Engineer: How does a binder cover an oily helical patch while accommodating the charged side chains and exposed backbone around it? That is the problem at this site on a Deinococcus 2'-5' RNA ligase family protein.

The target sequence: MPASDPSPLSLPAGPSCPNPADSGVTDGSYSLVAWPPPRLDGWLRRLQEQLGVSGFGVPHINLRAPFRTELSRRELIERFRDVLDGASSFEVTVKGFKRYKSVIFLECETSARMLYLHLMALSVGPSTRSPYDGESYAPHLTLALGVLPWAEEDLWERVEAMELPLTRFQVSALSLTIEEKGEFVELHTYPLTDPEAPDAGEISSPTEPAG

The starting minibinder, 94 residues long: RSRREAFRRLNRVIDESDDETLLFAIVYRLLIFLRDAFYGRPYDEAGFRALLAEVRDLLRRNGADDETVDRWEDALREFFHAFFLDDFPPPPRR

Backbone model:
């Protein structure tokens, strides 16, 4: 039996449901996200399993609230590339668990760099905007969504004083994701520039002690 | 292009800043000014002039020399123009 085509699609291309060009029913929400490092990611996933809770998809930090757009995926990828071009890697500081309404989450400090990247992400449009965008932006990693009122206090008591496996980490890339039929799919990854990386050898030998 | 170049220029002045509190204050003001534009509101010329004046003042109070102030203003003007193109002409001088 001959092998498959030279470029077989790794995505399911068989009996696909609807034709995406069939109507205005394209969708899913897009997100620009930073991923936690493996140690925090694994810790959060294990905690979610132990508590029987979940967030949306896998652990992540949104740089803007999830959004919809009429832009094609190619155009969207290109516009994010433009606004992120040359943007530097940055440190995230995790402050601890908090709760708000039916959500338990890890609060992060809103650094100037994160606020700037939030502004850059919001500049990509046309697209929907959320009341959580703008001056209300509060970076976080969701532990639990939809916590029922009678379960909330018990869950909170279990997590409130937990010692985190780490409270600071570096983000060296951002990812554009889409939610499709319950799946959280990475579409593109934008590397960030290492602020300590040499840019033309101008830093090769400073008179300052390097350490 | 010139749009991508405007974003690069703004990113460079952001990266060159080493004062977290000052940078946060500037970016926060940018975000508040542009928040309404994200919802399609028209250009606010007086508001933009006030924003630039606030940024100049913040920079100078924190020791920025005239060259640094000029770089910030140029980057902000180019970013604003690139972001709002035909709907947001450059502000007039006062």
């Amino acid at each position: 039996m001959p092998a498959s085509d030279p470029s077989p699609l790794s995505l399911p291309a068989g009996p696909s449901c609807p034709n995406p060009a069939d109507s205005g029913v394209t969708d899913g929400s897009y997100s620009l996200v930073a991923w936690p490092p493996p140690r925090l990611d694994g810790w959060l996933r294990r905690l979610q399993e132990q508590l029987g809770v979940s967030g949306f998809g896998v652990p992540h930090i949104n740089l803007r609230a999830p959004f919809r757009t009429e832009l094609s995926r190619r155009e969207l990828i290109e516009r994010f590339r433009d606004v992120l071009d040359g943007a530097s890697s940055f440190e995230v500081t995790v402050k601890g668990f908090k709760r708000y309404k039916s959500v338990i989450f890890l609060e992060c400090e809103t650094s100037a760099r994160m606020l700037y990247l939030h502004l850059m992400a919001l500049s990509v449009g046309p697209s929907t905007r959320s009341p959580y965008d703008g001056e209300s932006y509060a970076p976080h990693l969701t532990l639990a969504l939809g916590v029922l009122p009678w379960a909330e206090e018990d869950l909170w008591e279990r997590v409130e004083a937990m010692e985190l496996p780490l409270t600071r980490f570096q983000v060296s890339a951002l990812s554009l994701t889409i939610e499709e039929k319950g799946e959280f799919v990475e579409l593109h990854t934008y590397p960030l520039t290492d602020p300590e990386a040499p840019d033309a050898g101008e830093i090769s030998s400073p008179t300052e002690p390097a350490g | 292009r010139s749009r991508r170049e405007a974003f690069r220029r703004l990113n460079r002045v952001i990266d060159e800043s080493d004062d977290e509190t000052l940078l946060f204050a500037i970016v926060y003001r940018l975000l508040i000014f542009l928040r309404d534009a994200f919802y399609g509101r028209p250009y606010d010329e007086a508001g933009f002039r006030a924003l630039l004046a606030e940024v100049r003042d913040l920079l100078r109070r924190n020791g920025a020399d005239d060259e640094t102030v000029d770089r910030w203003e140029d980057a902000l003007r180019e970013f604003f123009h690139a972001f709002f193109l035909d709907d947001f002409p450059p502000p007039p001088r006062r």

Analyst: Every structure and outcome here is computed, and none is measured. Each mutant is compared with the template, meaning the best design so far.

Engineer: Would p.Glu20Gln, in helix 2, hurt how the binder sticks?

Analyst: No, no real effect is predicted, so the template stays. Glu20 rests on target Ala112 and hydrogen-bonds to its backbone. Glutamine only grazes that residue, suggesting the bond is dispensable.

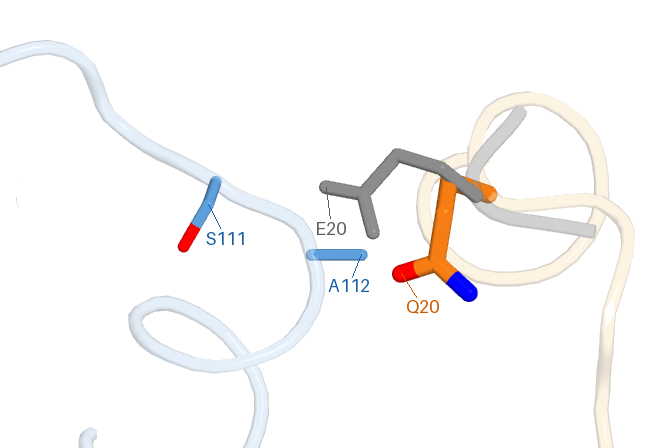
The p.Glu20Gln swap by target Ser111 and Ala112, with the old side chain gray, the new orange and target residues blue. In every panel, a dashed line is a polar contact in that particular model; the text goes by what most predictions agree on, which may be fewer bonds.

Engineer: Does p.Phe38Arg, in helix 2, reduce the binder's hold?

Analyst: Yes, the predicted hold is greatly reduced. Phe38 lies against target Leu119, Leu122 and Arg129, whereas arginine skims Ser123, Gly125 and Pro126, and the binder shifts. A charged group probably makes a poor cover for those leucines.

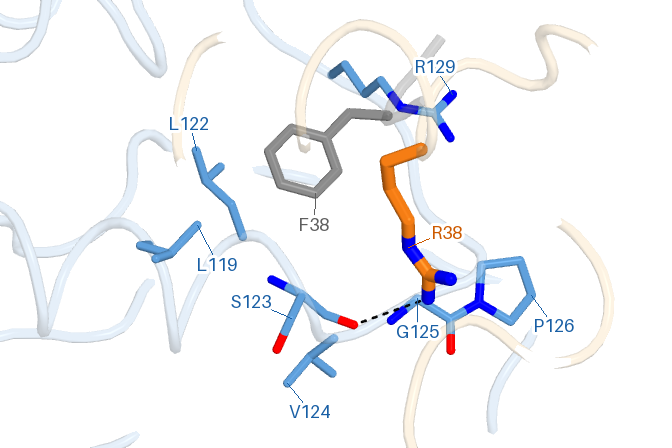
The p.Phe38Arg swap by target Leu119, Leu122, Ser123 and Arg129.

Engineer: Would p.Glu20Ser outcompete the template?

Analyst: No, it is predicted to lose. Serine gives up the bond to target Ala112, but so does glutamine. The difference may lie in serine's shorter reach, though the contacts don't settle it.

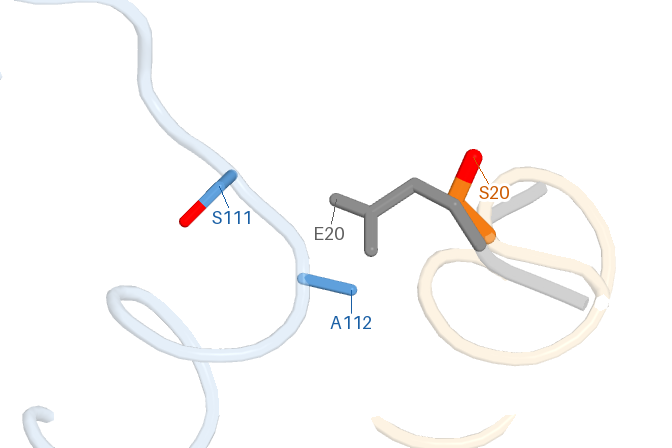
The p.Glu20Ser swap by target Ser111 and Ala112.

Engineer: Would p.Asp15Gln, in helix 1, hurt binding?

Analyst: No, it is predicted to help, and becomes the template. Asp15 has a hydrogen bond to target Ser88 and a salt bridge to Arg113; glutamine instead nestles against Ser88 and Pro195. Binder Asn11 also moves a hydrogen bond from the backbone of target Gly86 to that of Asp85. A longer, neutral side chain may suit these acid-rich loops.

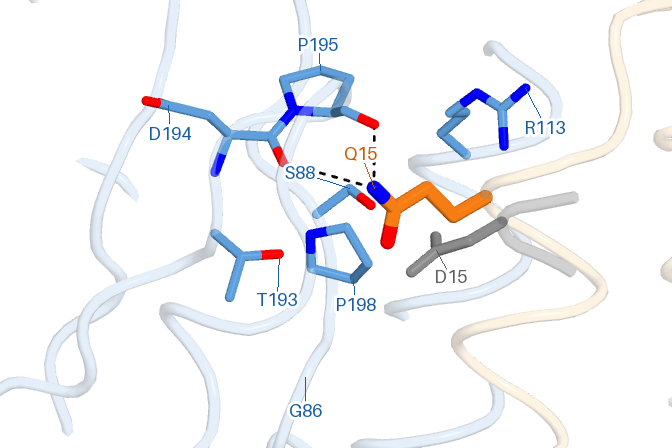
The p.Asp15Gln swap by target Ser88, Arg113 and Pro195.

Engineer: Does p.Asp18Glu loosen the hold?

Analyst: No, the modelled hold is about the same, so Asp18 stays. Neither acid makes steady target contact from this loop. Nearby, binder Glu20 trades target Ala112 for a salt bridge with Arg113.

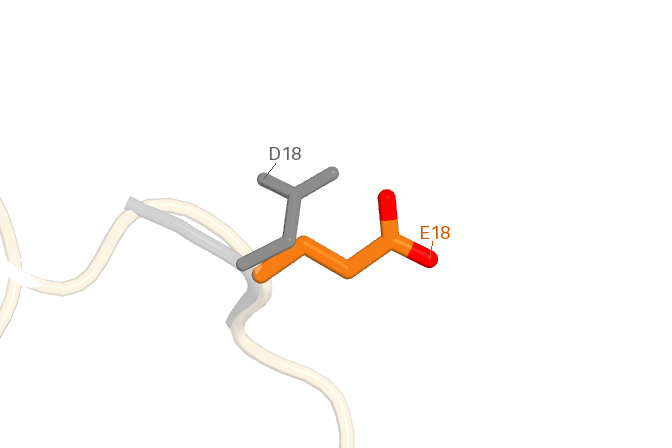
The p.Asp18Glu swap, with no target residue close enough to draw.

Engineer: Would p.Arg8Lys, in helix 1, outcompete the template?

Analyst: Plausibly not; they are predicted to be evenly matched. Arginine's salt bridge to target Asp85 becomes simple packing with lysine, so that bridge seems to add little.

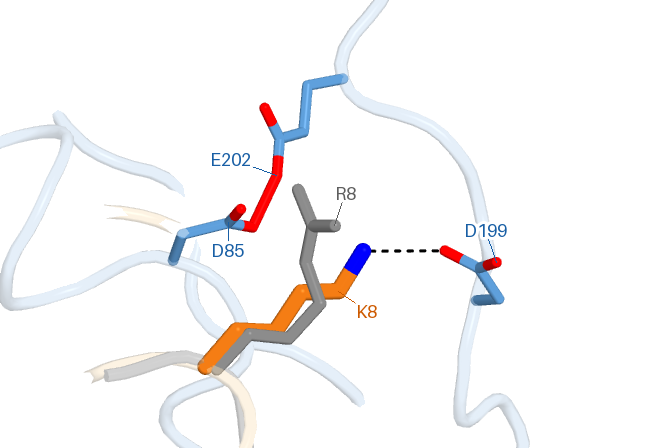
The p.Arg8Lys swap by target Asp85 and Asp199.

Engineer: Would p.Arg4Gln/p.Phe7Asn, both in helix 1, hurt binding?

Analyst: Yes, it's predicted to hurt badly. Gln4 loses arginine's salt bridge to target Asp85 and most of its packing. Phe7 covers target Asp82 and Val83, while asparagine keeps only Val83. Lost charge pairing, lost nonpolar surface or both could be responsible.

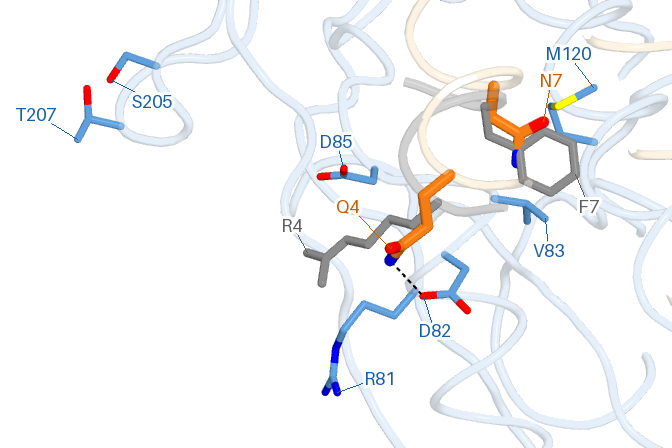
The p.Arg4Gln/p.Phe7Asn swaps by target Asp82, Val83 and Asp85.

Engineer: Does p.Leu10Val/p.Glu20Val reduce the hold?

Analyst: Yes, the computed hold drops sharply. Val10, in helix 1, still meets target Tyr116, but Val20 loses the bond to target Ala112, and binder Phe24 and Tyr28 shed some packing. Valine's short, branched shape may suit these helices poorly, though neither swap can be blamed alone.

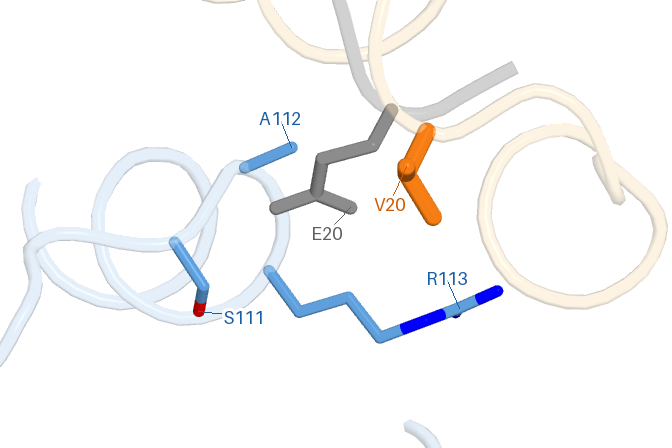
The p.Glu20Val swap by target Ala112 and Arg113.

Engineer: Would p.Arg1Tyr outcompete the template?

Analyst: Plausibly not; the prediction is roughly a tie. At the binder's N-terminus, neither residue engages the target consistently.

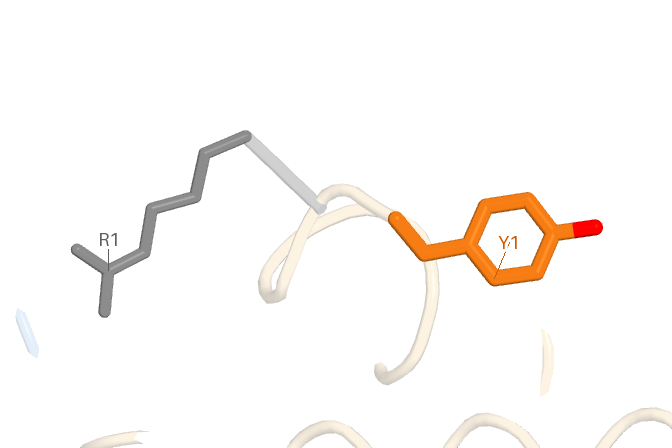
The p.Arg1Tyr swap, with the old binder laid onto the new pose and no target residue close enough to draw.

Engineer: Would p.Leu31Ser, in helix 2, hurt binding?

Analyst: No, it is expected to help, actually, and joins Gln15 in the template. Leucine contacts target Leu115, Leu119 and Gly134; serine contacts Leu119 and Glu135. A small polar group may fit better where the oily patch meets an acidic loop. Binder Glu20 also leaves target Ala112 to pair with Arg113, but that happens with p.Asp18Glu too, without benefit.

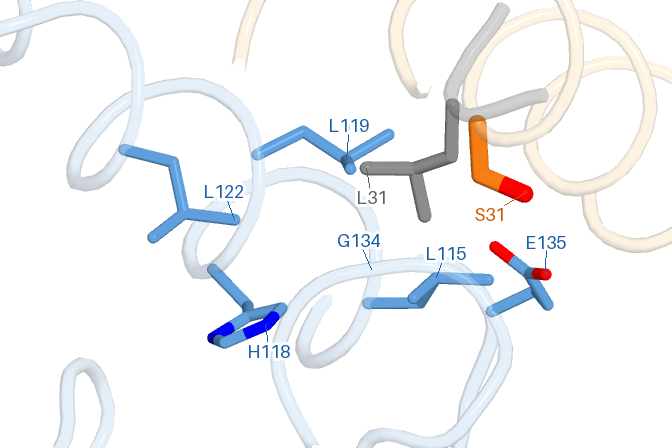
The p.Leu31Ser swap by target Leu115, Leu119 and Glu135.

Engineer: Does p.Phe7Gln/p.Val27Ser weaken the hold?

Analyst: Yes, the predicted hold is far weaker, and the binder cannot be placed reliably. In the template, Phe7 covers target Val83, Met120 and Ser123, while Val27, in helix 2, covers Leu115 and Tyr116. Making both polar plausibly undermines the hydrophobic centre of the interface.

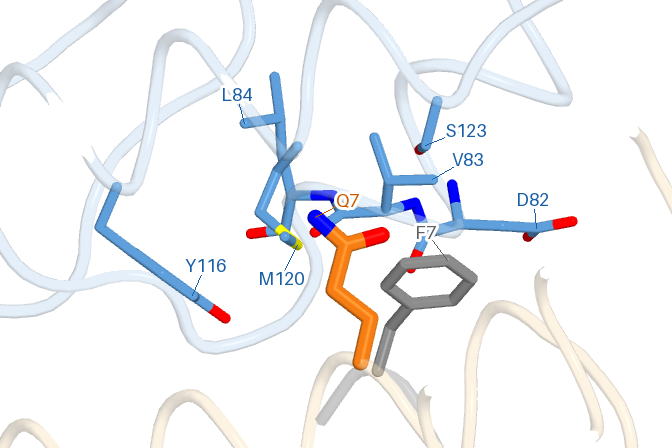
The p.Phe7Gln swap, with the mutant laid onto the template's pose, by target Val83, Met120 and Ser123.

Engineer: Would p.Phe83Thr, in helix 4, outcompete the template?

Analyst: Plausibly not; they look evenly matched in the predictions, so Phe83 stays. Its ring leans on target Ser123, which threonine hardly reaches. That contact appears peripheral.

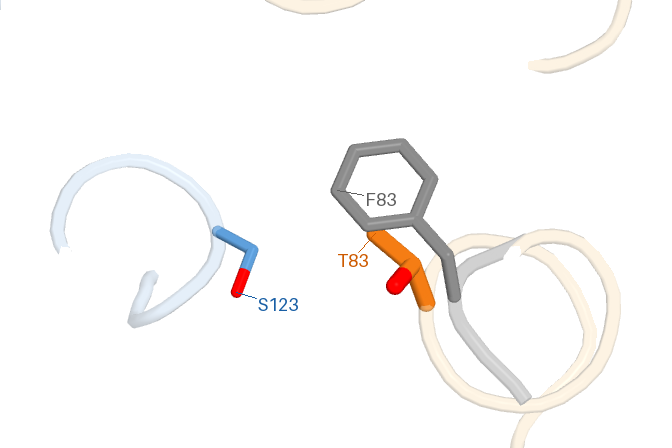
The p.Phe83Thr swap by target Ser123.

Engineer: Would p.Asn11His, in helix 1, hurt binding?

Analyst: No, little effect is expected, and Asn11 stays. Histidine keeps hydrogen bonds to target Tyr116 and the Val83 backbone, loses the one to Asp85, and adds packing against Gly86 and Met120. Gains and losses may cancel.

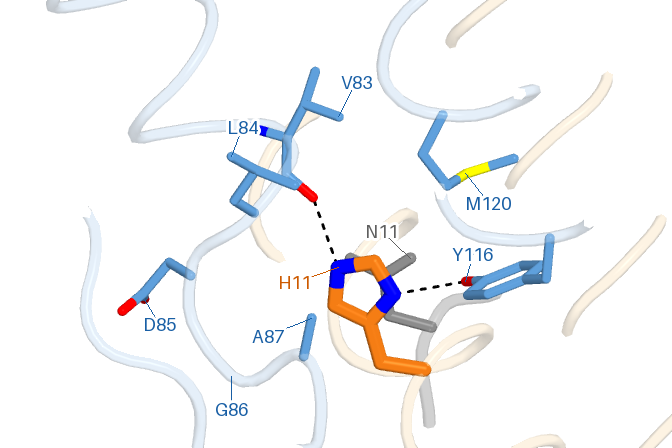
The p.Asn11His swap by target Val83, Asp85 and Tyr116.

Engineer: Does p.Gln15Arg/p.Arg35Asn reduce the hold?

Analyst: No, the predicted hold becomes firmer, and both swaps enter the template. Arg15 keeps glutamine's contacts, reaches target Thr193 and Asp194, bonds to the Gly86 backbone and forms a salt bridge with Asp199. In helix 2, Asn35 replaces a salt bridge to target Glu135 with packing against Gly134 and Glu135. Arginine's reach toward an acidic loop is an appealing explanation, but neither swap is isolated.

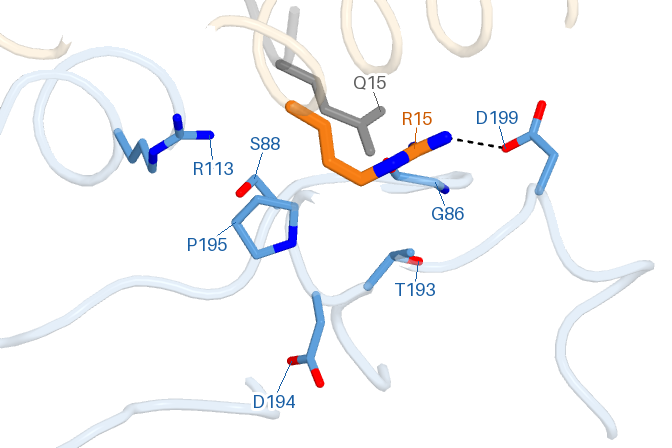
The p.Gln15Arg swap by target Gly86, Pro195 and Asp199.

Engineer: Would p.Leu30Trp, in helix 2, outcompete the template?

Analyst: No, it is expected to lose. Tryptophan keeps leucine's contact with target Tyr116 and adds Met120, but binder Tyr39 loses its packing against target Asp133 and Gly134. The bulky ring may disturb the fit farther along the helix.

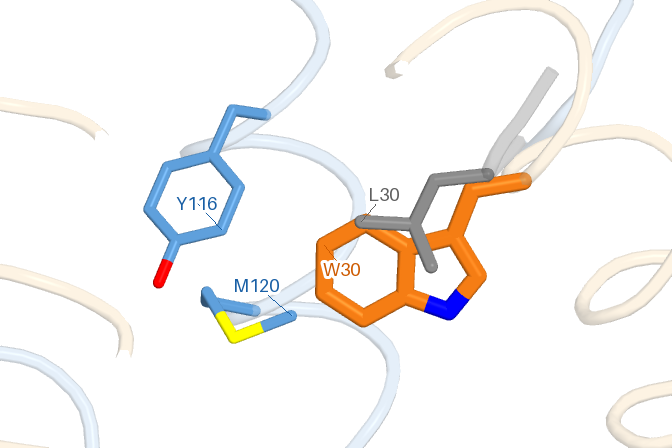
The p.Leu30Trp swap by target Tyr116 and Met120.

Engineer: Would p.Phe7Met/p.Leu30Met hurt binding?

Analyst: No, the prediction barely moves, and the template stays. Met7 retains target Asp82, Val83 and Met120, and Met30 retains Tyr116. Flexible, nonpolar methionine seems an adequate substitute in this pairing.

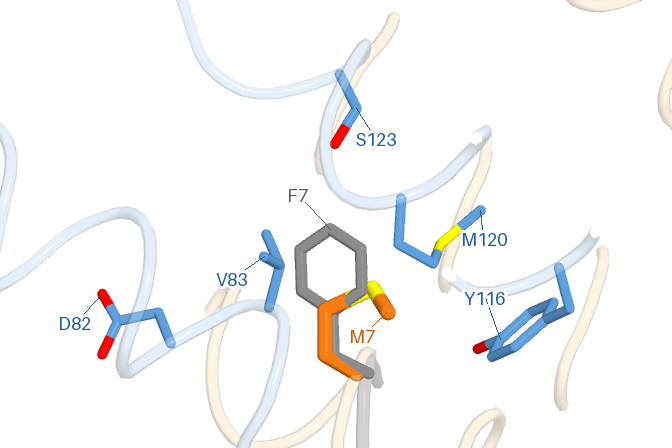
The p.Phe7Met swap by target Asp82, Val83 and Met120.

Engineer: Does p.Arg15Glu/p.Val27Met loosen the hold?

Analyst: Yes, the modelled hold is much looser. Glu15 bonds to target Ser88 but forfeits arginine's links to Gly86, Asp199 and Thr193 through Pro195. Met27 keeps valine's partners and adds target Ala112. Charge reversal near the target's acids could be costly, as could crowding at binder position 27.

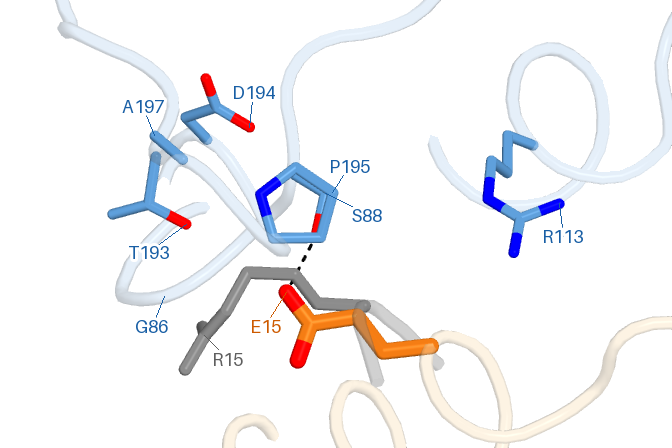
The p.Arg15Glu swap by target Ser88, Asp194 and Pro195.

Engineer: Would p.Leu34Gly/p.Asn35Ala, both in helix 2, outcompete the template?

Analyst: No, it is predicted to lose. Leu34 sits against target Leu119, and Asn35 against Gly134 and Glu135; their replacements make only glancing contact. Lost packing may explain this, and glycine may also loosen the helix.

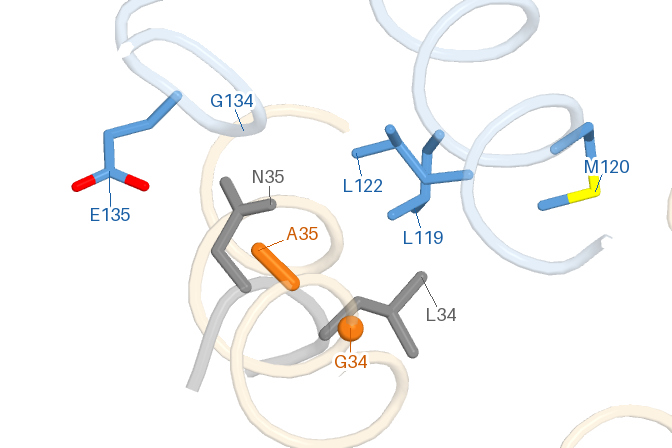
The p.Leu34Gly/p.Asn35Ala swaps by target Leu119, Gly134 and Glu135.

Engineer: Which design is best overall?

Analyst: The one carrying p.Asp15Arg/p.Leu31Ser/p.Arg35Asn relative to the start. It is predicted to bind far better than the starting design, with a confidently modelled interface.

Its sequence: RSRREAFRRLNRVIRESDDETLLFAIVYRLSIFLNDAFYGRPYDEAGFRALLAEVRDLLRRNGADDETVDRWEDALREFFHAFFLDDFPPPPRR

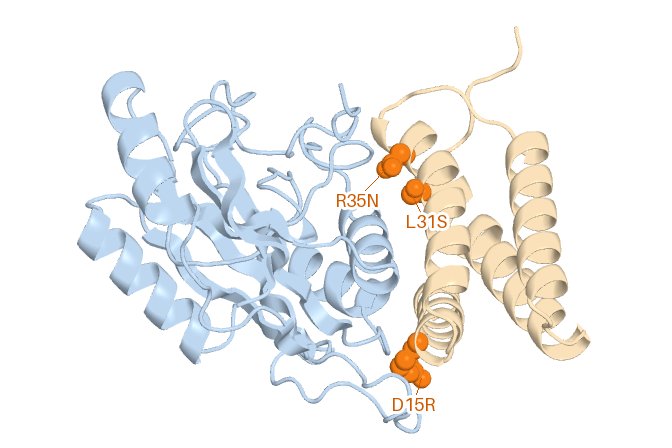
The final complex, with the target pale blue, the binder pale orange and side chains that differ from the start as orange spheres.

Engineer: What does this target want from a binder?

Analyst: The predictions favor a nonpolar centre, with binder Phe7, Leu10, Val27, Leu30, Leu34 and Phe38 covering target Val83, Leu115, Tyr116, Leu119, Met120 and Leu122. Only positions 30 and 38 are isolated by single swaps, and methionine appears acceptable at 7 and 30 together.

Around that centre, they favor polar binder residues: a hydrogen-bonding asparagine or histidine at 11, glutamate or glutamine at 20, serine at 31, and Arg15 reaching toward target Asp199, accompanied by binder Asn35. They argue against arginine at 38, tryptophan at 30, serine at 20 and an acid at 15, and against combinations that make the centre polar or strip away its side chains.